# Reading a nanobody interface, mutation by mutation

Our target is a DinB-like domain-containing protein from an unclassified member of the Acidobacteriota, and our sequence may cover just one domain of it. The site combines helices, which supply histidines, acids and hydrophobic side chains, with neighboring loops. Our binder is a nanobody of 114 residues.

Here is the target: MKRKPTTRRKAVPKKDPHRALRQQLAKLLDWQDAHLDFDAVVRDWPAALRGAQSPGAPHTPWQLLEHMRICQWDILDFSRNSAYRELEFSAYWPPTEAPPSEKAWEESLRAFRRDLEAMKKLVANPKTDVFARIPWGSGQTVLREALLAADHNAYHLGQVLLVRRLQGAWPRA

And here is the starting binder: QVQLQESGGGLVQAGGSLRLSCAASGSLSYPSFMGWYRQAPGKQREFVAISGPYGPKYAGSVKGRFTISRDNAKNTVYLQMNSLEPEDTAVYYCNVKDELGEYWGQGTQVTVSA

We number sequentially along each chain, not by an antibody scheme. Every structure and every change in binding here is computed, and none has been checked by measurement. Each design is made from, and compared with, the best one so far, which we call the current lead.

## 1. E99Y

We begin in the binder's CDR3, where Glu99 rests against the target's Trp93, and swap it for tyrosine. With E99Y, the binder is predicted to bind much less tightly. The model no longer places it reliably on the target. An aromatic ring might seem a natural partner for tryptophan, but this spot may lack room for one, or may need the acid. We keep the starting design.

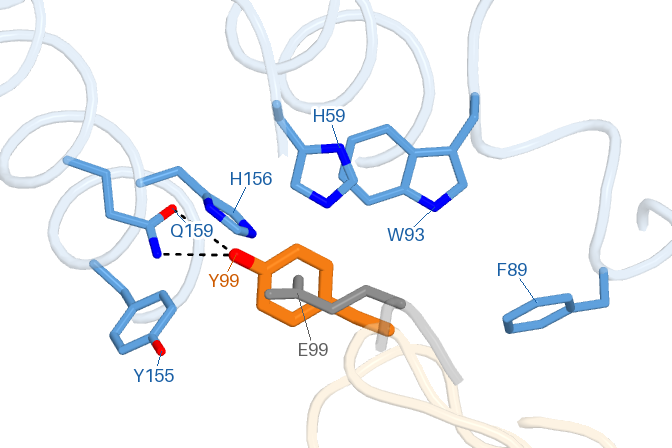
E99Y near the target's His59, Trp93 and His156, with the old side chain gray, the new one orange and target residues blue. Each close-up shows one of several predicted models, with close polar atoms joined by dashes; the text goes by what most predictions agree on, which may be fewer bonds.

## 2. G101D

The binder's Gly101, also in CDR3, has no lasting contact with the target. We evaluate G101D, and the computed call is unfavorable. The aspartate finds no partner either, so contacts don't explain the loss. Perhaps the loop needs glycine's flexibility. Gly101 stays.

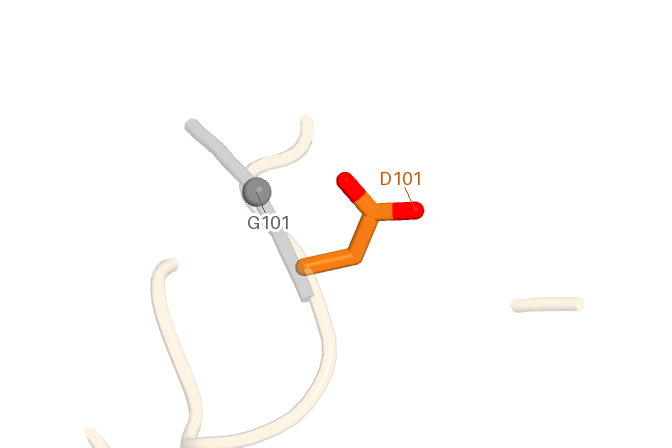
G101D, with no target residue close enough to be drawn.

## 3. D98T

Next, threonine replaces the binder's Asp98, a CDR3 residue that just grazes the target's Phe89. The predicted outcome of D98T is essentially no change. Threonine grazes the same ring. Elsewhere, the binder's Tyr30 gains hydrogen bonds to the target's Asp74 and His152, and its Glu99 gains one to His59, while its Gly55 loses one to Glu86. The charge at position 98 seems dispensable, but with no net gain we keep the current lead.

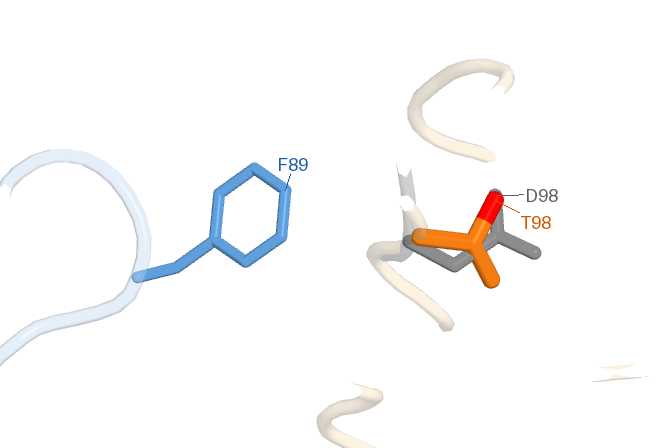
D98T beside the target's Phe89.

## 4. Y54S

Now to CDR2. The binder's Tyr54 nestles among the target's Phe78, Tyr84, Gln140 and Glu145, hydrogen-bonds to Glu145, and makes backbone hydrogen bonds with Glu86 and Ser138. With Y54S, predicted binding is far weaker, and no convincing complex forms. Serine keeps a hydroxyl but probably cannot fill the space the ring leaves. We set it aside.

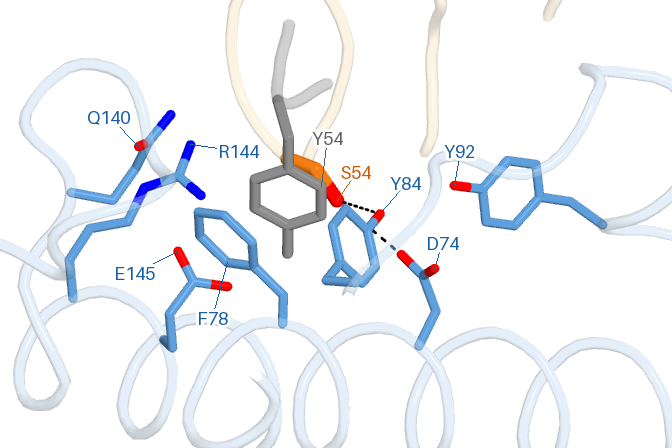
Y54S among the target's Phe78, Tyr84, Gln140 and Glu145.

## 5. G55R

Next door, the binder's Gly55 makes a backbone hydrogen bond with the target's Glu86, and we try arginine. For G55R, the computed call is strongly unfavorable. The binder's position becomes uncertain. A positive charge near a glutamate sounds attractive, but the long side chain may crowd the target or distort a turn that relies on glycine. We retain Gly55.

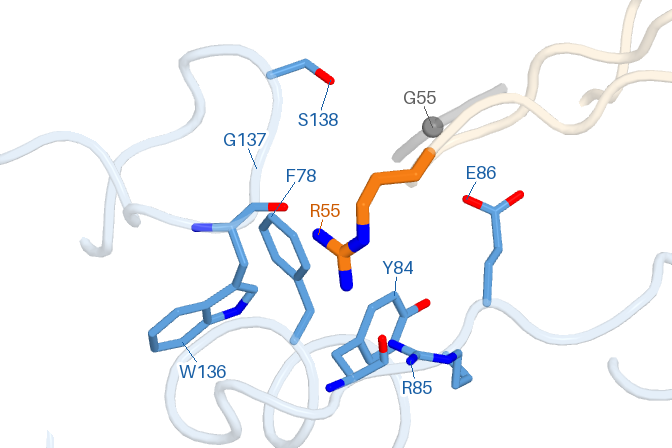
G55R laid onto the earlier design's pose, near the target's Tyr84, Arg85, Glu86 and Trp136.

## 6. Y54D

We return to the binder's Tyr54, in its pocket by the target's Phe78, Tyr84 and Glu145, and put in aspartate. The predicted outcome of Y54D is a large loss. The model cannot settle on a bound arrangement. Like serine, aspartate is probably too small, and it also brings a negative charge toward the target's Glu145. The current lead stands.

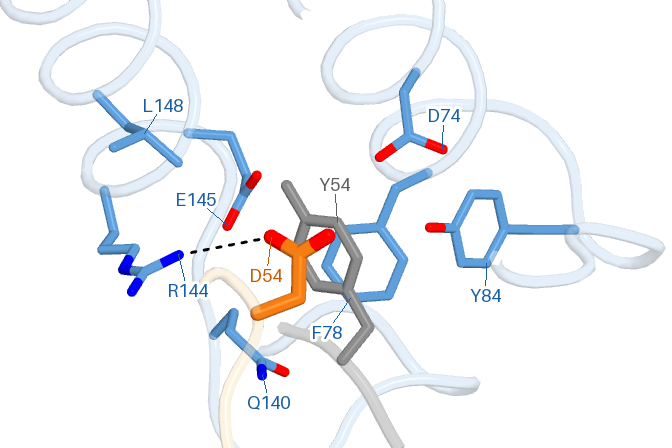
Y54D near the target's Asp74, Phe78, Arg144 and Glu145.

## 7. Y54H

At the same binder position, histidine now replaces the tyrosine that lies against the target's Phe78 and Tyr84 and bonds to Glu145. With Y54H, the binder is expected to bind more tightly.

Histidine keeps those contacts, reaches the target's Ile75 and adds a hydrogen bond to Tyr84. Its backbone bonds now involve Glu86 and Gln140, although the binder's Gly55 loses its bond to Glu86. The likely lesson is that this pocket wants a ring, and a compact one with polar nitrogens suits its mix of aromatic and acidic walls. This design becomes the current lead.

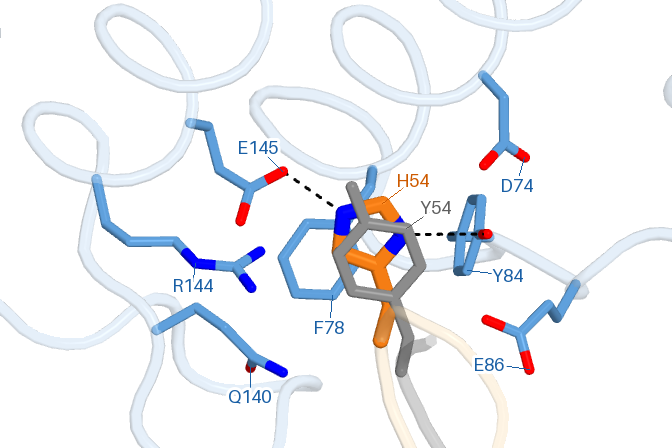
Y54H among the target's Phe78, Tyr84, Glu86 and Glu145.

## 8. F33L

Over in CDR1, the binder's Phe33 lies against the target's Phe89 and Tyr92. We evaluate F33L, and the computed call is strongly unfavorable. We get no dependable picture of the complex. Leucine is hydrophobic too, but it presumably cannot reproduce the flat face that phenylalanine offers these aromatic neighbors. Phe33 stays.

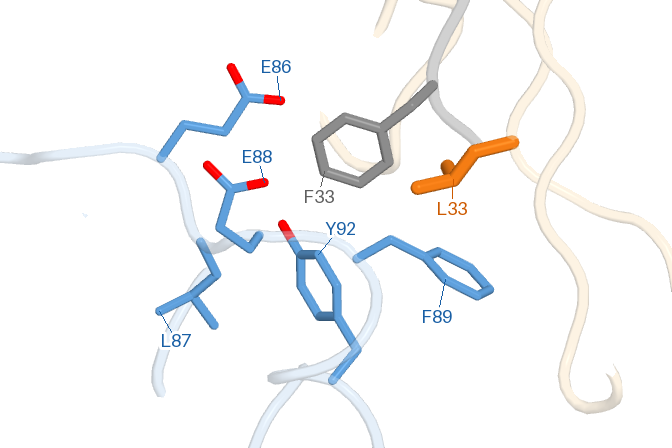
F33L beside the target's Phe89 and Tyr92.

## 9. E99D

In the current lead, the binder's Glu99 touches the target's Trp93 and His59 and hydrogen-bonds to that histidine. We shorten it by one carbon. The predicted outcome of E99D is a loss. Aspartate gives up His59 and only brushes the target's Trp93 and His156. Since the charge is the same, reach is the probable difference, and we keep glutamate.

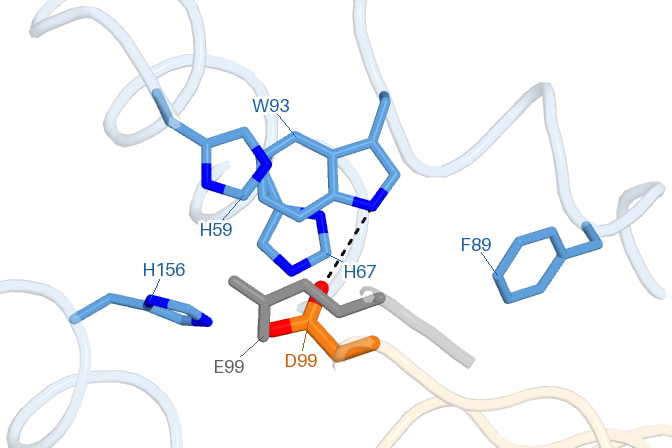
E99D near the target's His59, Trp93 and His156.

## 10. F33Y

Back at the binder's Phe33, against the target's Phe89 and Tyr92, we add a hydroxyl. With F33Y, modelled binding is much weaker.

Locally, things look fine: tyrosine keeps both aromatic neighbors and gains a hydrogen bond to the backbone of the target's Leu87. But the binder's His54 loses its packing against the target's Glu145. The hydroxyl may shift the binder or be costly to bury, though the contacts hardly explain so large a drop. We stay with phenylalanine.

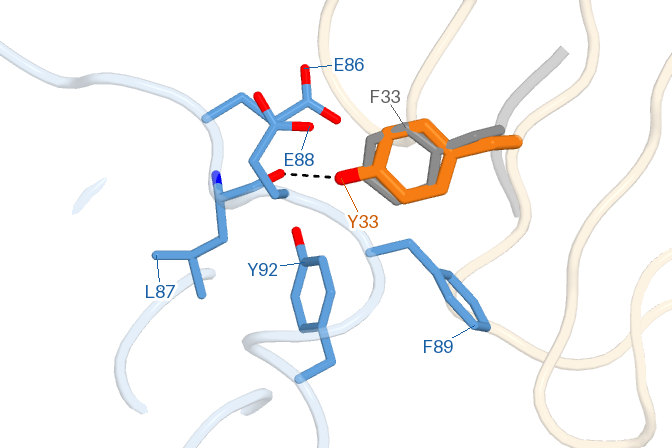
F33Y near the target's Leu87, Phe89 and Tyr92.

## 11. G52A

The binder's Gly52, in CDR2, makes only glancing contact with the target's Glu86. We evaluate G52A, and the computed call is favorable.

The new methyl group sits against Glu86. The binder's Lys57 also comes into contact with that glutamate as its Pro53 lets go, and its Pro31 reaches the target's His67. Alanine plausibly fills a small gap and steadies the loop. The current lead now carries G52A/Y54H.

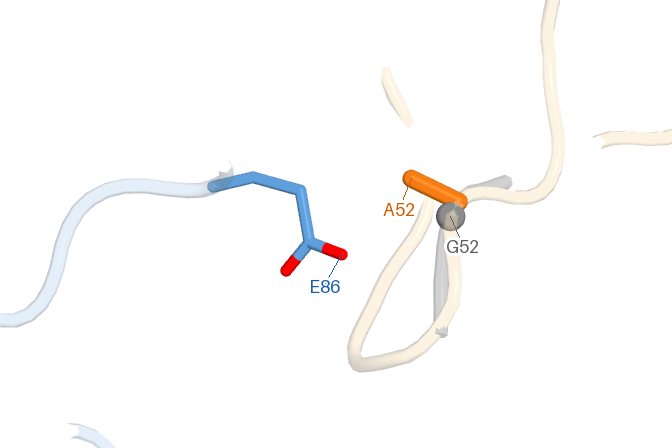
G52A beside the target's Glu86.

## 12. Y30N

In CDR1, the binder's Tyr30 lies across the target's Cys71, Ile75, Leu148 and His152, with a backbone hydrogen bond to that histidine. The predicted outcome of Y30N is a large loss. The model fails to find a trustworthy placement. Asparagine is probably too short and too polar to cover this largely hydrophobic patch between helices. Tyr30 remains.

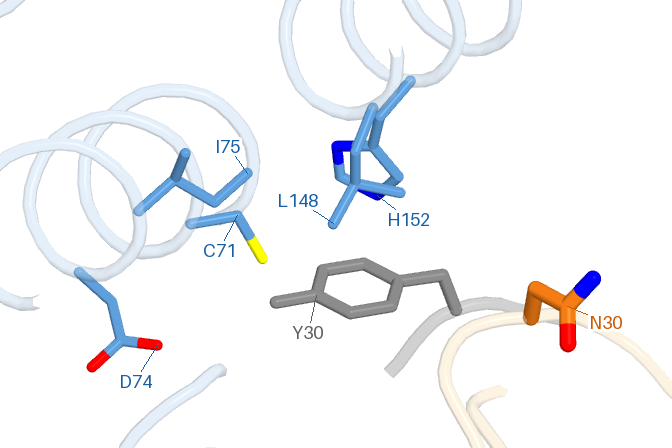
Y30N laid onto the earlier design's pose, near the target's Cys71, Ile75, Leu148 and His152.

## 13. L100N

The binder's Leu100, in CDR3, only skims the target's Pro58. With L100N, the binder is predicted to hold the target more tightly. Yet asparagine makes no persistent contact, and the binder's Tyr30 loses its backbone bond to the target's His152, so contacts don't account for the gain. A polar residue may simply suit an exposed loop position. The current lead becomes G52A/Y54H/L100N.

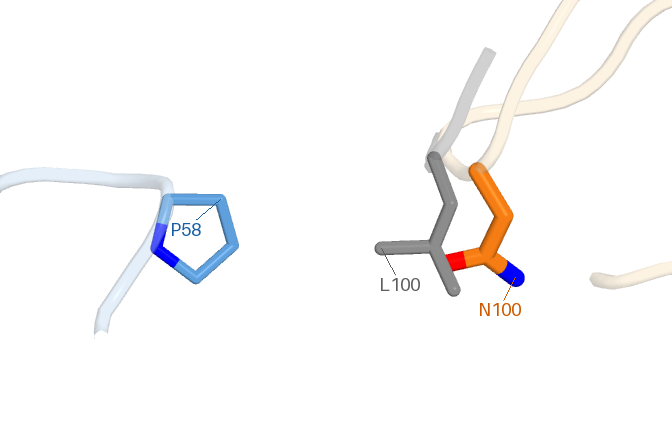
L100N near the target's Pro58.

## 14. E99D

With a new neighbor in place, we revisit the binder's Glu99, which now rests against the target's Trp93. We evaluate E99D in this background, and the computed call is unfavorable.

Aspartate keeps Trp93 and bonds to the target's His156, and the binder's Tyr30 regains its bond to His152. However, the binder's His54 loses packing against the target's Ile75, Gln140 and Glu145. The shorter acid may make its contacts only by pulling the binder out of position elsewhere. We keep Glu99.

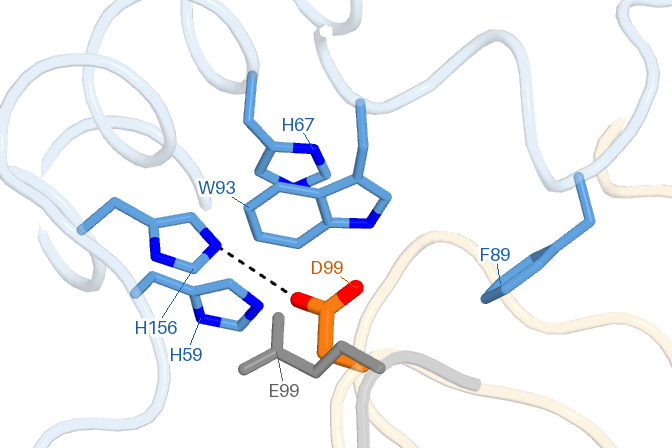
E99D near the target's His59, Trp93 and His156.

## 15. A52G

Now we take the binder's Ala52, which sits against the target's Glu86, back to glycine. The predicted outcome of A52G is a loss. Glycine scarcely reaches Glu86, although the binder's Pro53 regains contact there. The binder's Phe33 loses the target's Glu88, and its His54 loses packing with Gln140 and a backbone bond to Ser138. This supports the idea that the methyl helps seat the whole loop. Alanine stays.

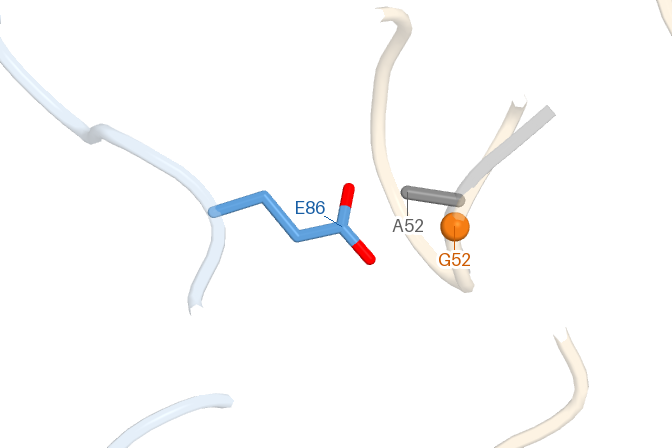
A52G beside the target's Glu86.

## 16. D98L

The binder's Asp98 still only grazes the target's Phe89, and we try leucine. With D98L, predicted binding is far weaker. Leucine gets no better purchase on Phe89. Meanwhile the binder's His54 loses its links to the target's Ser138 and Gln140, and its Gly55 loses the bond to Glu86. Since threonine is tolerated, the trouble is probably bulk or hydrophobicity disturbing CDR3, rather than the missing charge. We keep Asp98.

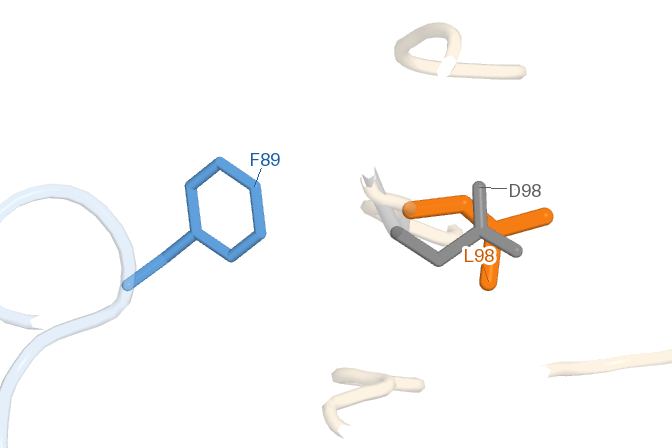
D98L beside the target's Phe89.

## The design we end with

The best design overall is G52A/Y54H/L100N. It is predicted to bind far better than the starting nanobody, with moderate confidence in the modelled interface.

Here is its sequence: QVQLQESGGGLVQAGGSLRLSCAASGSLSYPSFMGWYRQAPGKQREFVAISAPHGPKYAGSVKGRFTISRDNAKNTVYLQMNSLEPEDTAVYYCNVKDENGEYWGQGTQVTVSA

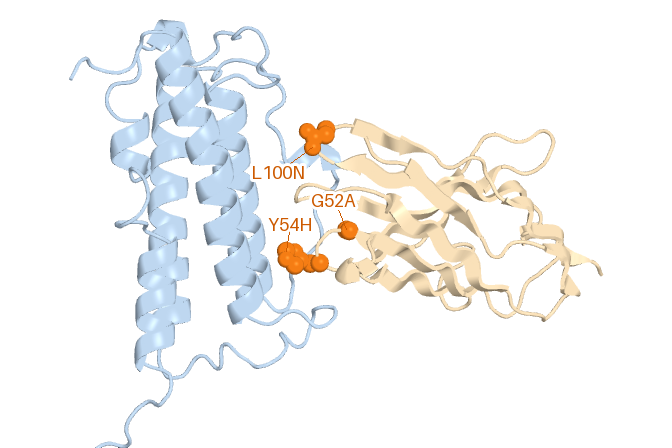
The whole final complex, with the target pale blue, the binder pale orange and the side chains changed by G52A/Y54H/L100N as orange spheres.

## What this target wants

The predictions favor an interface carried by rings at binder positions 30, 33 and 54. Tyr30 covers the target's Cys71, Ile75, Leu148 and His152. Phe33 meets the target's Phe89 and Tyr92, where neither leucine nor tyrosine substitutes. At position 54, histidine does best of the residues tried, fitting against the target's Phe78 while hydrogen-bonding to Tyr84 and Glu145.

Around the target's Glu86, the predictions favor small binder residues: alanine at 52 and glycine at 55. In CDR3, they favor a full-length glutamate at 99 beside the target's Trp93, a small polar residue at 98, asparagine over leucine at 100 and glycine at 101. The final model also shows a salt bridge from the binder's Lys57 to the target's Glu88, though no mutation tests it.

The predictions argue against trading the anchoring rings for small polar side chains, and against adding bulk at binder positions 55, 98 or 99. They also counsel against choosing a mutation for a new hydrogen bond alone, because a local gain can come with a poorer fit across the interface.